Variants of a minibinder against Sodalis glossinidius octanoyltransferase

Target octanoyltransferase: MSESLVIRQLGLQPYERVSFAMHRFTDARSTASADEIWLVQHPQVFTQGQAGKAEHLLQPGAIPVVQSDRGGQVTFHGPGQQVMYVLLDLRRRRLGVRSLVTLLEQTIVATLACFSISAHARTDAPGVYIGADKICSLGLRIRKGCSFHGLALNVAMDLSPFLRINPCGYAGLRMTQVSDLAPGTGIDDVAPVLLAECLRLMKASAGEIQGWDPAYYGT

Starting binder, 69 residues: SVREAAMKVVEELREKNGVPASDAKEAFQLIYKSKSPDKVYYLAQDKKTGVVYVLIYQDGKFRVQREFS

Structure prediction before any mutation:
Amino acid sequence: MSESLVIRQLGLQPYERVSFAMHRFTDARSTASADEIWLVQHPQVFTQGQAGKAEHLLQPGAIPVVQSDRGGQVTFHGPGQQVMYVLLDLRRRRLGVRSLVTLLEQTIVATLACFSISAHARTDAPGVYIGADKICSLGLRIRKGCSFHGLALNVAMDLSPFLRINPCGYAGLRMTQVSDLAPGTGIDDVAPVLLAECLRLMKASAGEIQGWDPAYYGT
Amino acid sequence: SVREAAMKVVEELREKNGVPASDAKEAFQLIYKSKSPDKVYYLAQDKKTGVVYVLIYQDGKFRVQREFS
């Protein structure tokens, strides 16, 4: 089967629309379907994962709260956060779920190193950290041996909504971002490096960039 | 076009690395383009070697920023 990935640059998209599209893709795909990586940003939204508890939604205010089937607890998305969804046939890629999590963590660590930011993964909490501060959230779902959802890297966003939740269930967890550590760095500086490191660590090839596939967008 | 100029830079890099010359669209894939008006990032992957190049177009010029192998 093809090892080549389809890369989609989706821009700023409503969370629920992209989540719906991921489910349609995952339900419709076959062994002949290419794996995909989607680069996206979302308008402000809180998402509750499968392990989410209402007690970690402290004061959401006017920001919508959406139930999600990804792994993990509550998190926040907003403009200036680079989301990367990974839609992989894990058997074809010869990856286990834990191996995929490790690969994504390593991808973020390698990406941040390109900006002189020293980051690490933790054995006790999913995500990528600078000291005790979280810079990237991870949450996956596997259906029929195929992954979806992925990671959210904080780049140049409004972090204040994170104060309205206990992200990943940890009270007092602090969030940080690339632009706070490397001033002047934005999504366009980070996204190509993120994708390049992901392809390198996966030892994967990609086809020509694409936009939204009409078959999956909102239908 | 800016896309065609980016592909020529990637093709030149391939020739310097000893990969036989071929049609640029058969040799390389453009797999990312930023939308910034001041500085445009391209990501190009050599189809034969798998090497990924980050190219920057800024001030009317292309340069290779990074190479990943």

The site on the target is a helical surface running from the acidic D188 and D189 past P192, L195 and A196, together with the A204–I209 loop, C114 and the strand residue Q9. The binder meets it mainly with four strands. Residues numbered above 69 belong to the target, and lower numbers belong to the binder unless marked otherwise.

Every structure and binding outcome here comes from prediction, not measurement. Each variant is made from and ranked against the parent, the best design so far, which is initially the starting binder.

The short version for Y32→D: much worse predicted binding. Y32, on the first strand, rests against target Q9, L39, A191 and P192, and the aspartate variant has no reliable pose. A short, charged side chain probably suits this largely nonpolar patch poorly.

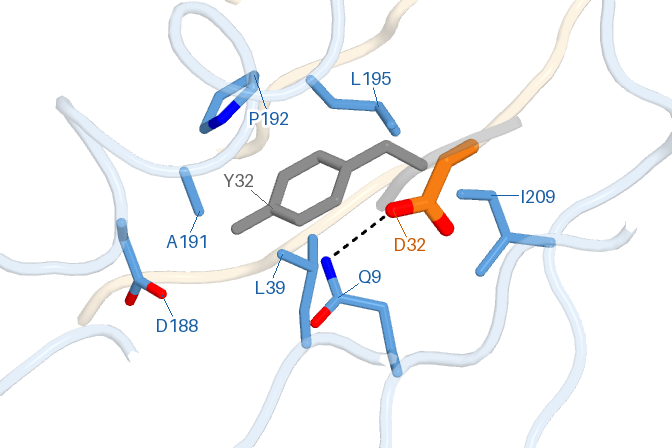
Y32→D near target Q9, L39, A191 and P192, with the old side chain gray, the new one orange and target residues blue. The close-ups each come from a single predicted structure, whose polar contacts are dashed; the text counts only contacts that most of the models share.

Predicted consequence of L43→D: weakened binding. L43, on the second strand, covers P192, L195 and A196 of the target helix. With aspartate the placement becomes uncertain, plausibly because these residues offer a carboxylate nothing in exchange for the water it must shed.

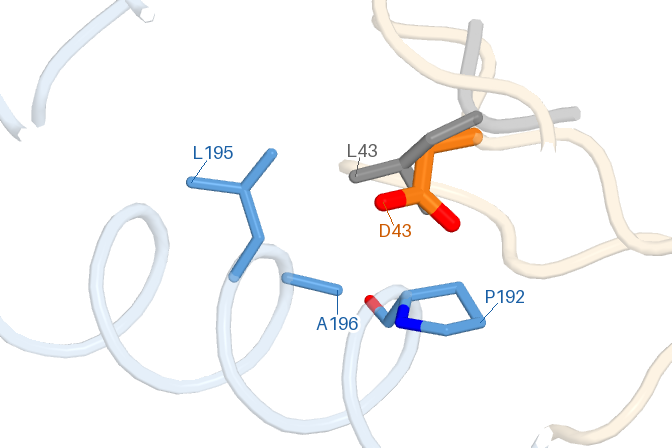
L43→D beside target P192, L195 and A196.

Here I31→L lowers predicted binding. I31, on the first strand, touches A206 in the target loop, and the leucine variant cannot be placed with confidence. The two side chains match in size, which suggests that shape matters here.

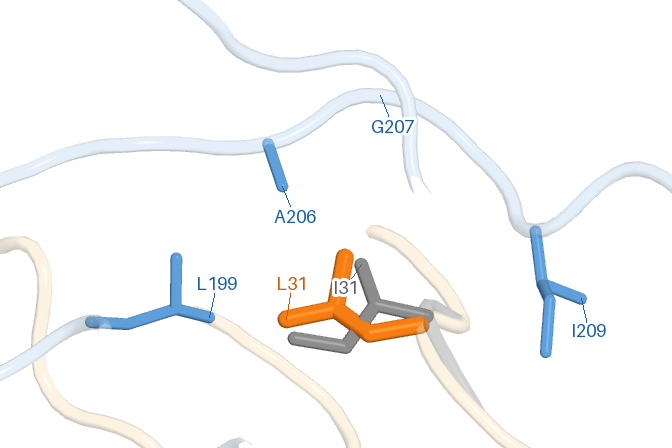
I31→L beside target A206, G207 and I209.

Versus the parent, S36→F is predicted to bind far worse. S36 lies against D188 and hydrogen-bonds to it through the backbone. No dependable pose remains, perhaps because a bulky ring fits badly beside this acidic residue.

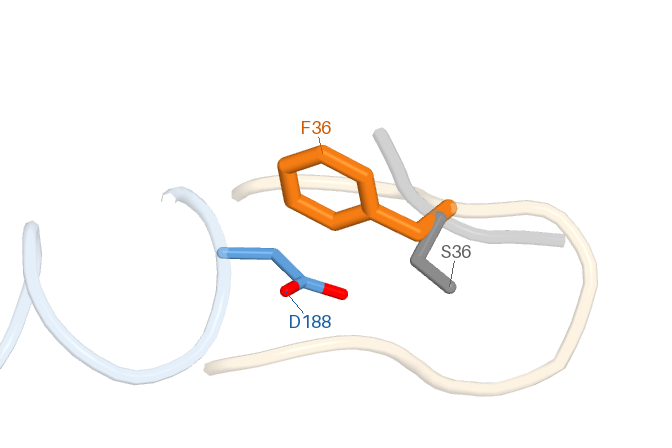
S36→F beside target D188.

With L43→R in place, modelled binding falls sharply. Leucine's fit on P192, L195 and A196 gives way to an uncertain pose. Both charges now fare poorly at this position, pointing to a need for nonpolar packing.

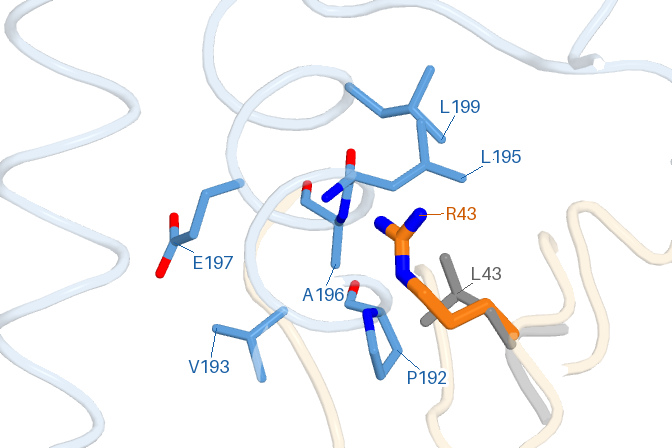
L43→R laid onto the parent's pose, near target P192, L195 and A196.

Variant K39→V/Y41→H shows a loss in predicted affinity. On the second strand, K39 only grazes D189, while Y41 contacts D188, D189 and P192 and hydrogen-bonds to D189. The variant has no clear placement. Losing tyrosine's reach is a plausible cause, but the two changes cannot be separated.

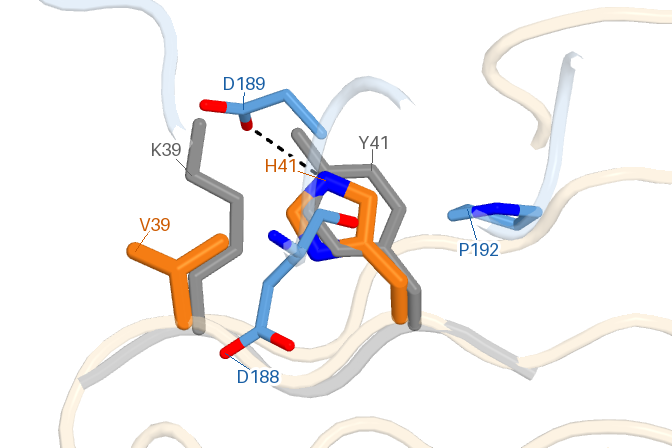
K39→V/Y41→H beside target D188, D189 and P192.

The short version for S34→N/Q45→M: far worse predicted binding. S34 sits against D188, while Q45, on the second strand, touches S205 and hydrogen-bonds to the backbone of A204 and A206. Methionine cannot replace an amide's hydrogen bonds, though either change could be behind the unsettled pose.

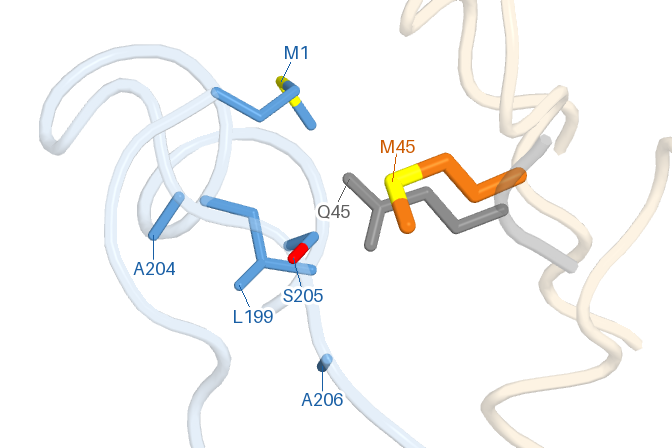
Q45→M beside target A204, S205 and A206.

Expected consequence of K33→L: greatly weakened binding. K33, on the first strand, makes a backbone hydrogen bond to target Q9. Leucine could in principle keep that bond, yet no reliable pose emerges, so the contacts do not explain the loss.

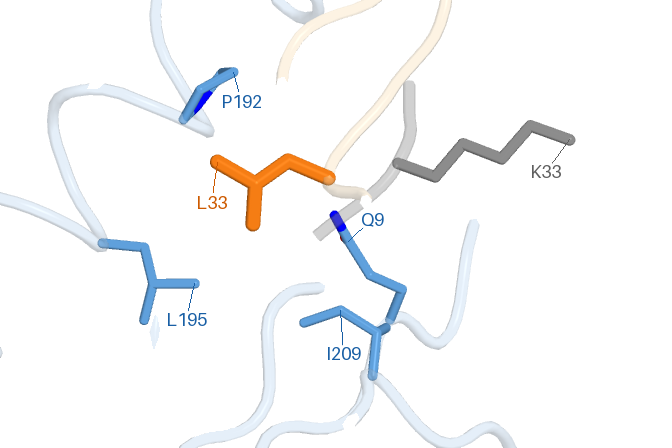
K33→L near target Q9, P192, L195 and I209.

Here Y32→R lowers computed binding steeply. The ring that lies on target Q9, L39, A191 and P192 is gone, and the binder's position is uncertain. A positive charge seems no more welcome on this patch than a negative one.

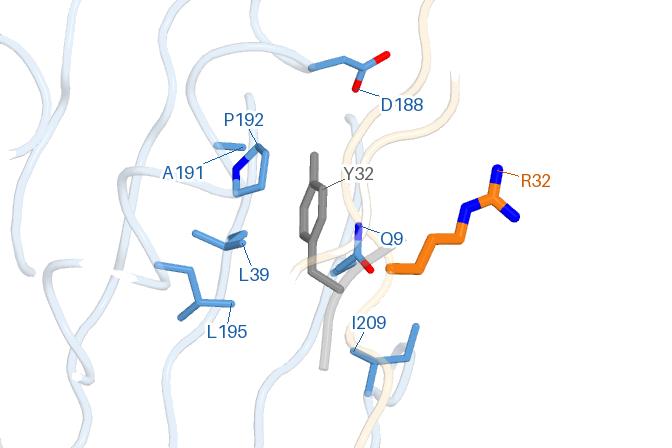
Y32→R laid onto the parent's pose, near target Q9, L39, A191 and P192.

Versus the parent, Q45→I is expected to bind much worse. Isoleucine has no polar group to offer the backbone of A204 and A206, and the variant finds no convincing placement. This single change suggests that glutamine's hydrogen bonds help hold the binder on the loop.

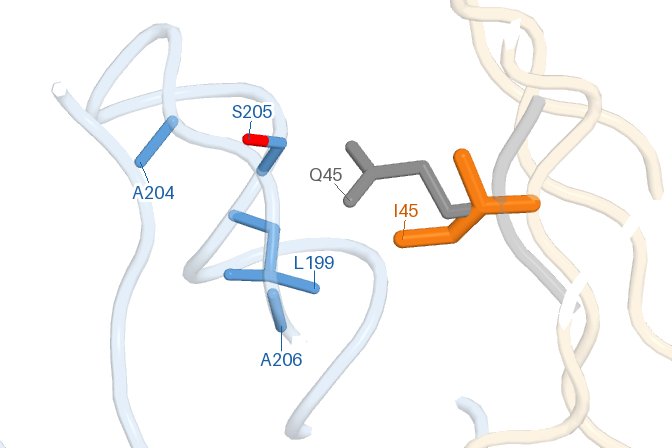
Q45→I beside target L199, A204, S205 and A206.

With Y32→G in place, predicted binding falls. Glycine removes the ring's packing and leaves the pose in doubt. The loss is smaller than with aspartate or arginine, so a gap may cost less here than a charge. The starting binder remains the parent.

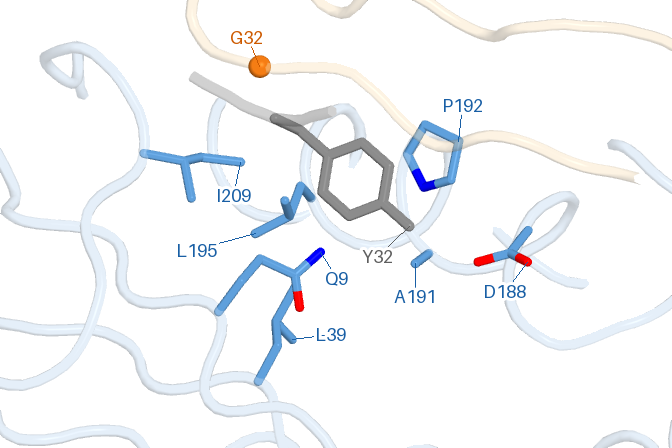
Y32→G near target Q9, L39, A191 and P192.

Variant V54→Q shows a large gain in predicted affinity. V54, on the third strand, has no steady contact with the target. The longer glutamine just reaches D189, P192 and V193, and R66 on the fourth strand gains contact with V193. An amide may suit the acidic edge of the helix, although such light contacts hardly explain the size of the gain. This variant becomes the parent.

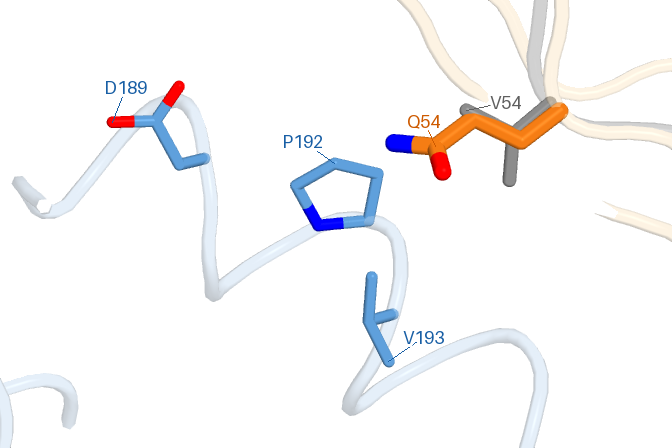
V54→Q beside target D189, P192 and V193.

The short version for V2→F/Y41→P: worse predicted binding. Position 2, in the binder's helix, makes no steady target contact before or after. Y41 packs against D188 and D189 and hydrogen-bonds to the latter, whereas proline only brushes D188 and P192. S34 also loses its packing with D188, and R66 with V193. Proline, which tends to disturb strands, is the likelier cause, but it is not tested alone.

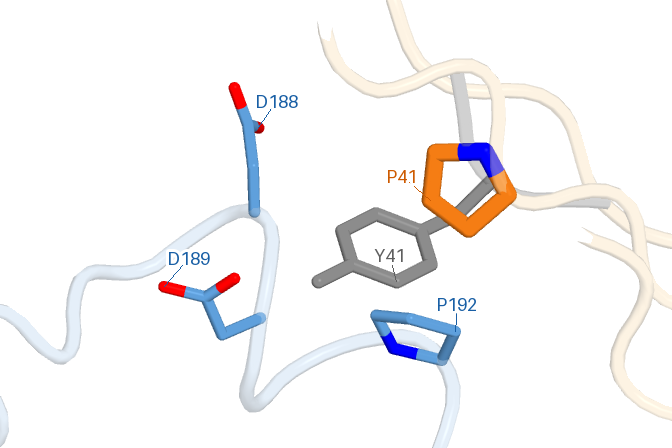
Y41→P beside target D188, D189 and P192.

Predicted consequence of S34→Y: roughly preserved binding. Tyrosine keeps serine's contact with D188 and adds a hydrogen bond to it. I31 gains a backbone hydrogen bond with I209, while Y32 trades target Q9, L39 and A191 for I209. The gains and losses appear to cancel, and the change is not kept.

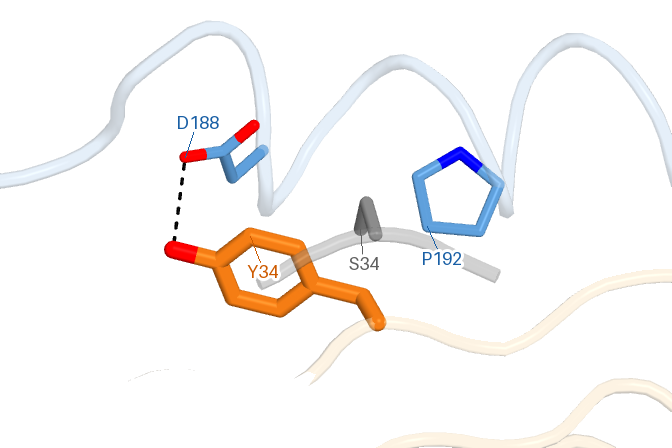
S34→Y beside target D188 and P192.

Here K33→V raises modelled binding. Valine keeps the backbone hydrogen bond to target Q9 and adds packing against I209, while S34 switches from packing against D188 to hydrogen-bonding with it. Since leucine fares badly here, albeit in an earlier parent, the benefit probably comes from valine's compact, strand-favoring shape more than from hydrophobicity alone. The change is carried forward.

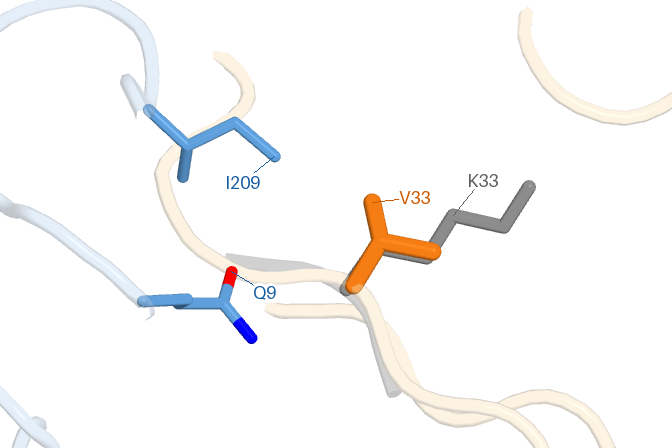
K33→V beside target Q9 and I209.

Versus the parent, R14→A/I31→N is predicted to bind far better. Position 14, in the helix, has no steady target contact with either side chain. Where I31 touches only A206, N31 hydrogen-bonds to the backbone of G207 and I209 and lies against E208 and I209. V33 gains A191 and P192, and S34 bonds to the backbone of D188. In exchange, E208 loses its salt bridge with R3 and its contact with Q29, and Y32 leaves target Q9. An amide pairing with the loop's backbone is the likely explanation, though R14→A may contribute. Both changes enter the parent.

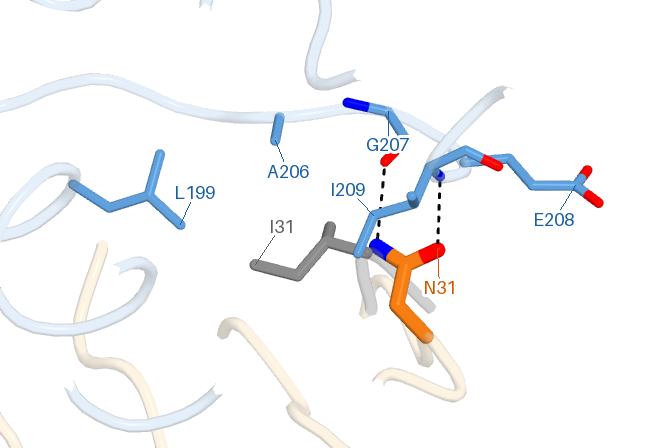
I31→N beside target A206, G207, E208 and I209.

With N31→H/R66→Y in place, computed binding falls a long way. In the parent, N31 bonds to the loop backbone, and R66 touches C114 and hydrogen-bonds to its backbone. The variant has no trustworthy pose. The rings may be unable to reproduce those bonds, but the share of each change is unknown.

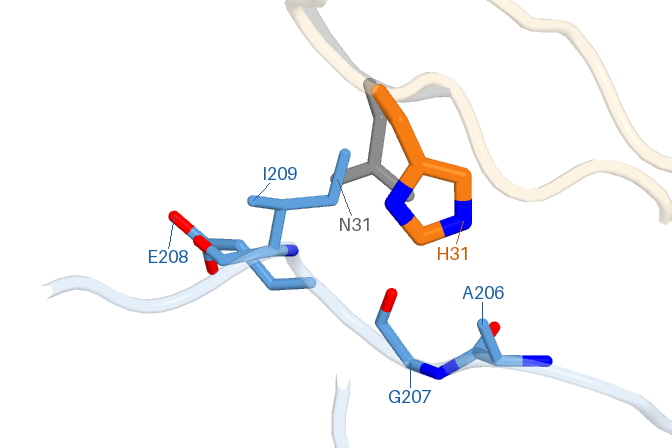
N31→H laid onto the parent's pose, near target G207, E208 and I209.

Variant Y41→M/Q45→D shows a large loss in expected affinity. Methionine lacks the hydroxyl suited to D189, and aspartate is shorter than glutamine and cannot donate hydrogen bonds to the backbone of A204 and A206. The pose is unresolved, and either change or both could be responsible.

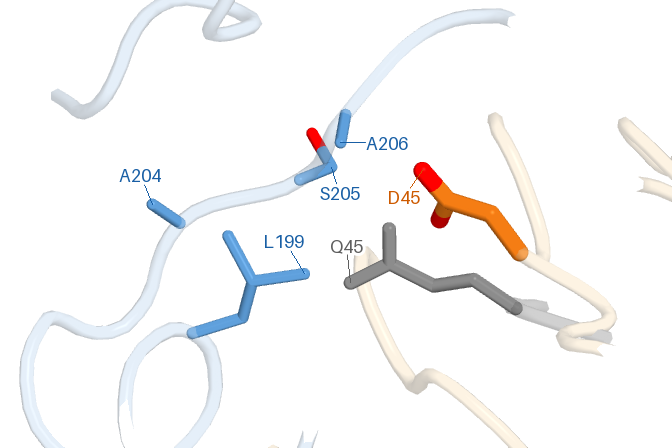
Q45→D beside target A204, S205 and A206.

The best design overall is R14→A/I31→N/K33→V/V54→Q, which has a confidently modelled interface and is predicted to bind far better than the start.

Final binder: SVREAAMKVVEELAEKNGVPASDAKEAFQLNYVSKSPDKVYYLAQDKKTGVVYQLIYQDGKFRVQREFS

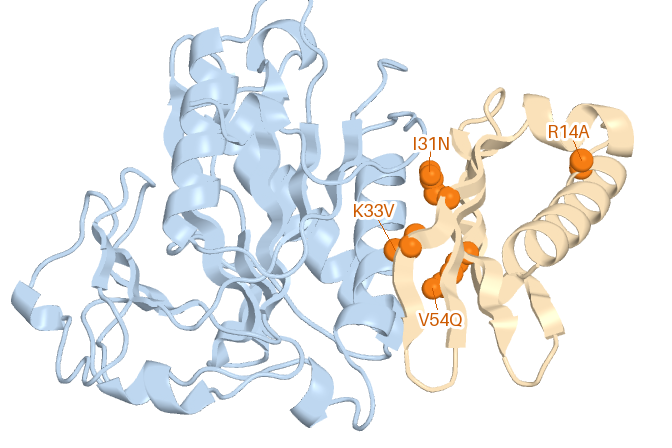
The final complex, with the target pale blue, the binder pale orange and side chains that differ from the start as orange spheres.

Along the target's A204–I209 loop, the predictions favor amides that hydrogen-bond to the backbone: asparagine at binder position 31 and glutamine at 45. Over the nonpolar face of the helix they favor compact valine at 33 and leucine at 43, with glutamine at 54 reaching toward D189. At the acidic D188 and D189 they favor tyrosine at 41 and serine at 36, while 34 accepts serine or tyrosine. V52 and F68 also cover the helix and R66 holds C114, though none of these is varied alone.

The predictions disfavor charge at 32 or 43, glycine at 32, leucine at 31 or 33, phenylalanine at 36, and every tested variant that replaces Q45. They support keeping Y32, although it is not among the final design's steady contacts. Overall, they favor a binder that lays nonpolar side chains on the middle of the helix and offers neutral hydrogen-bonding groups to the acidic end and the loop.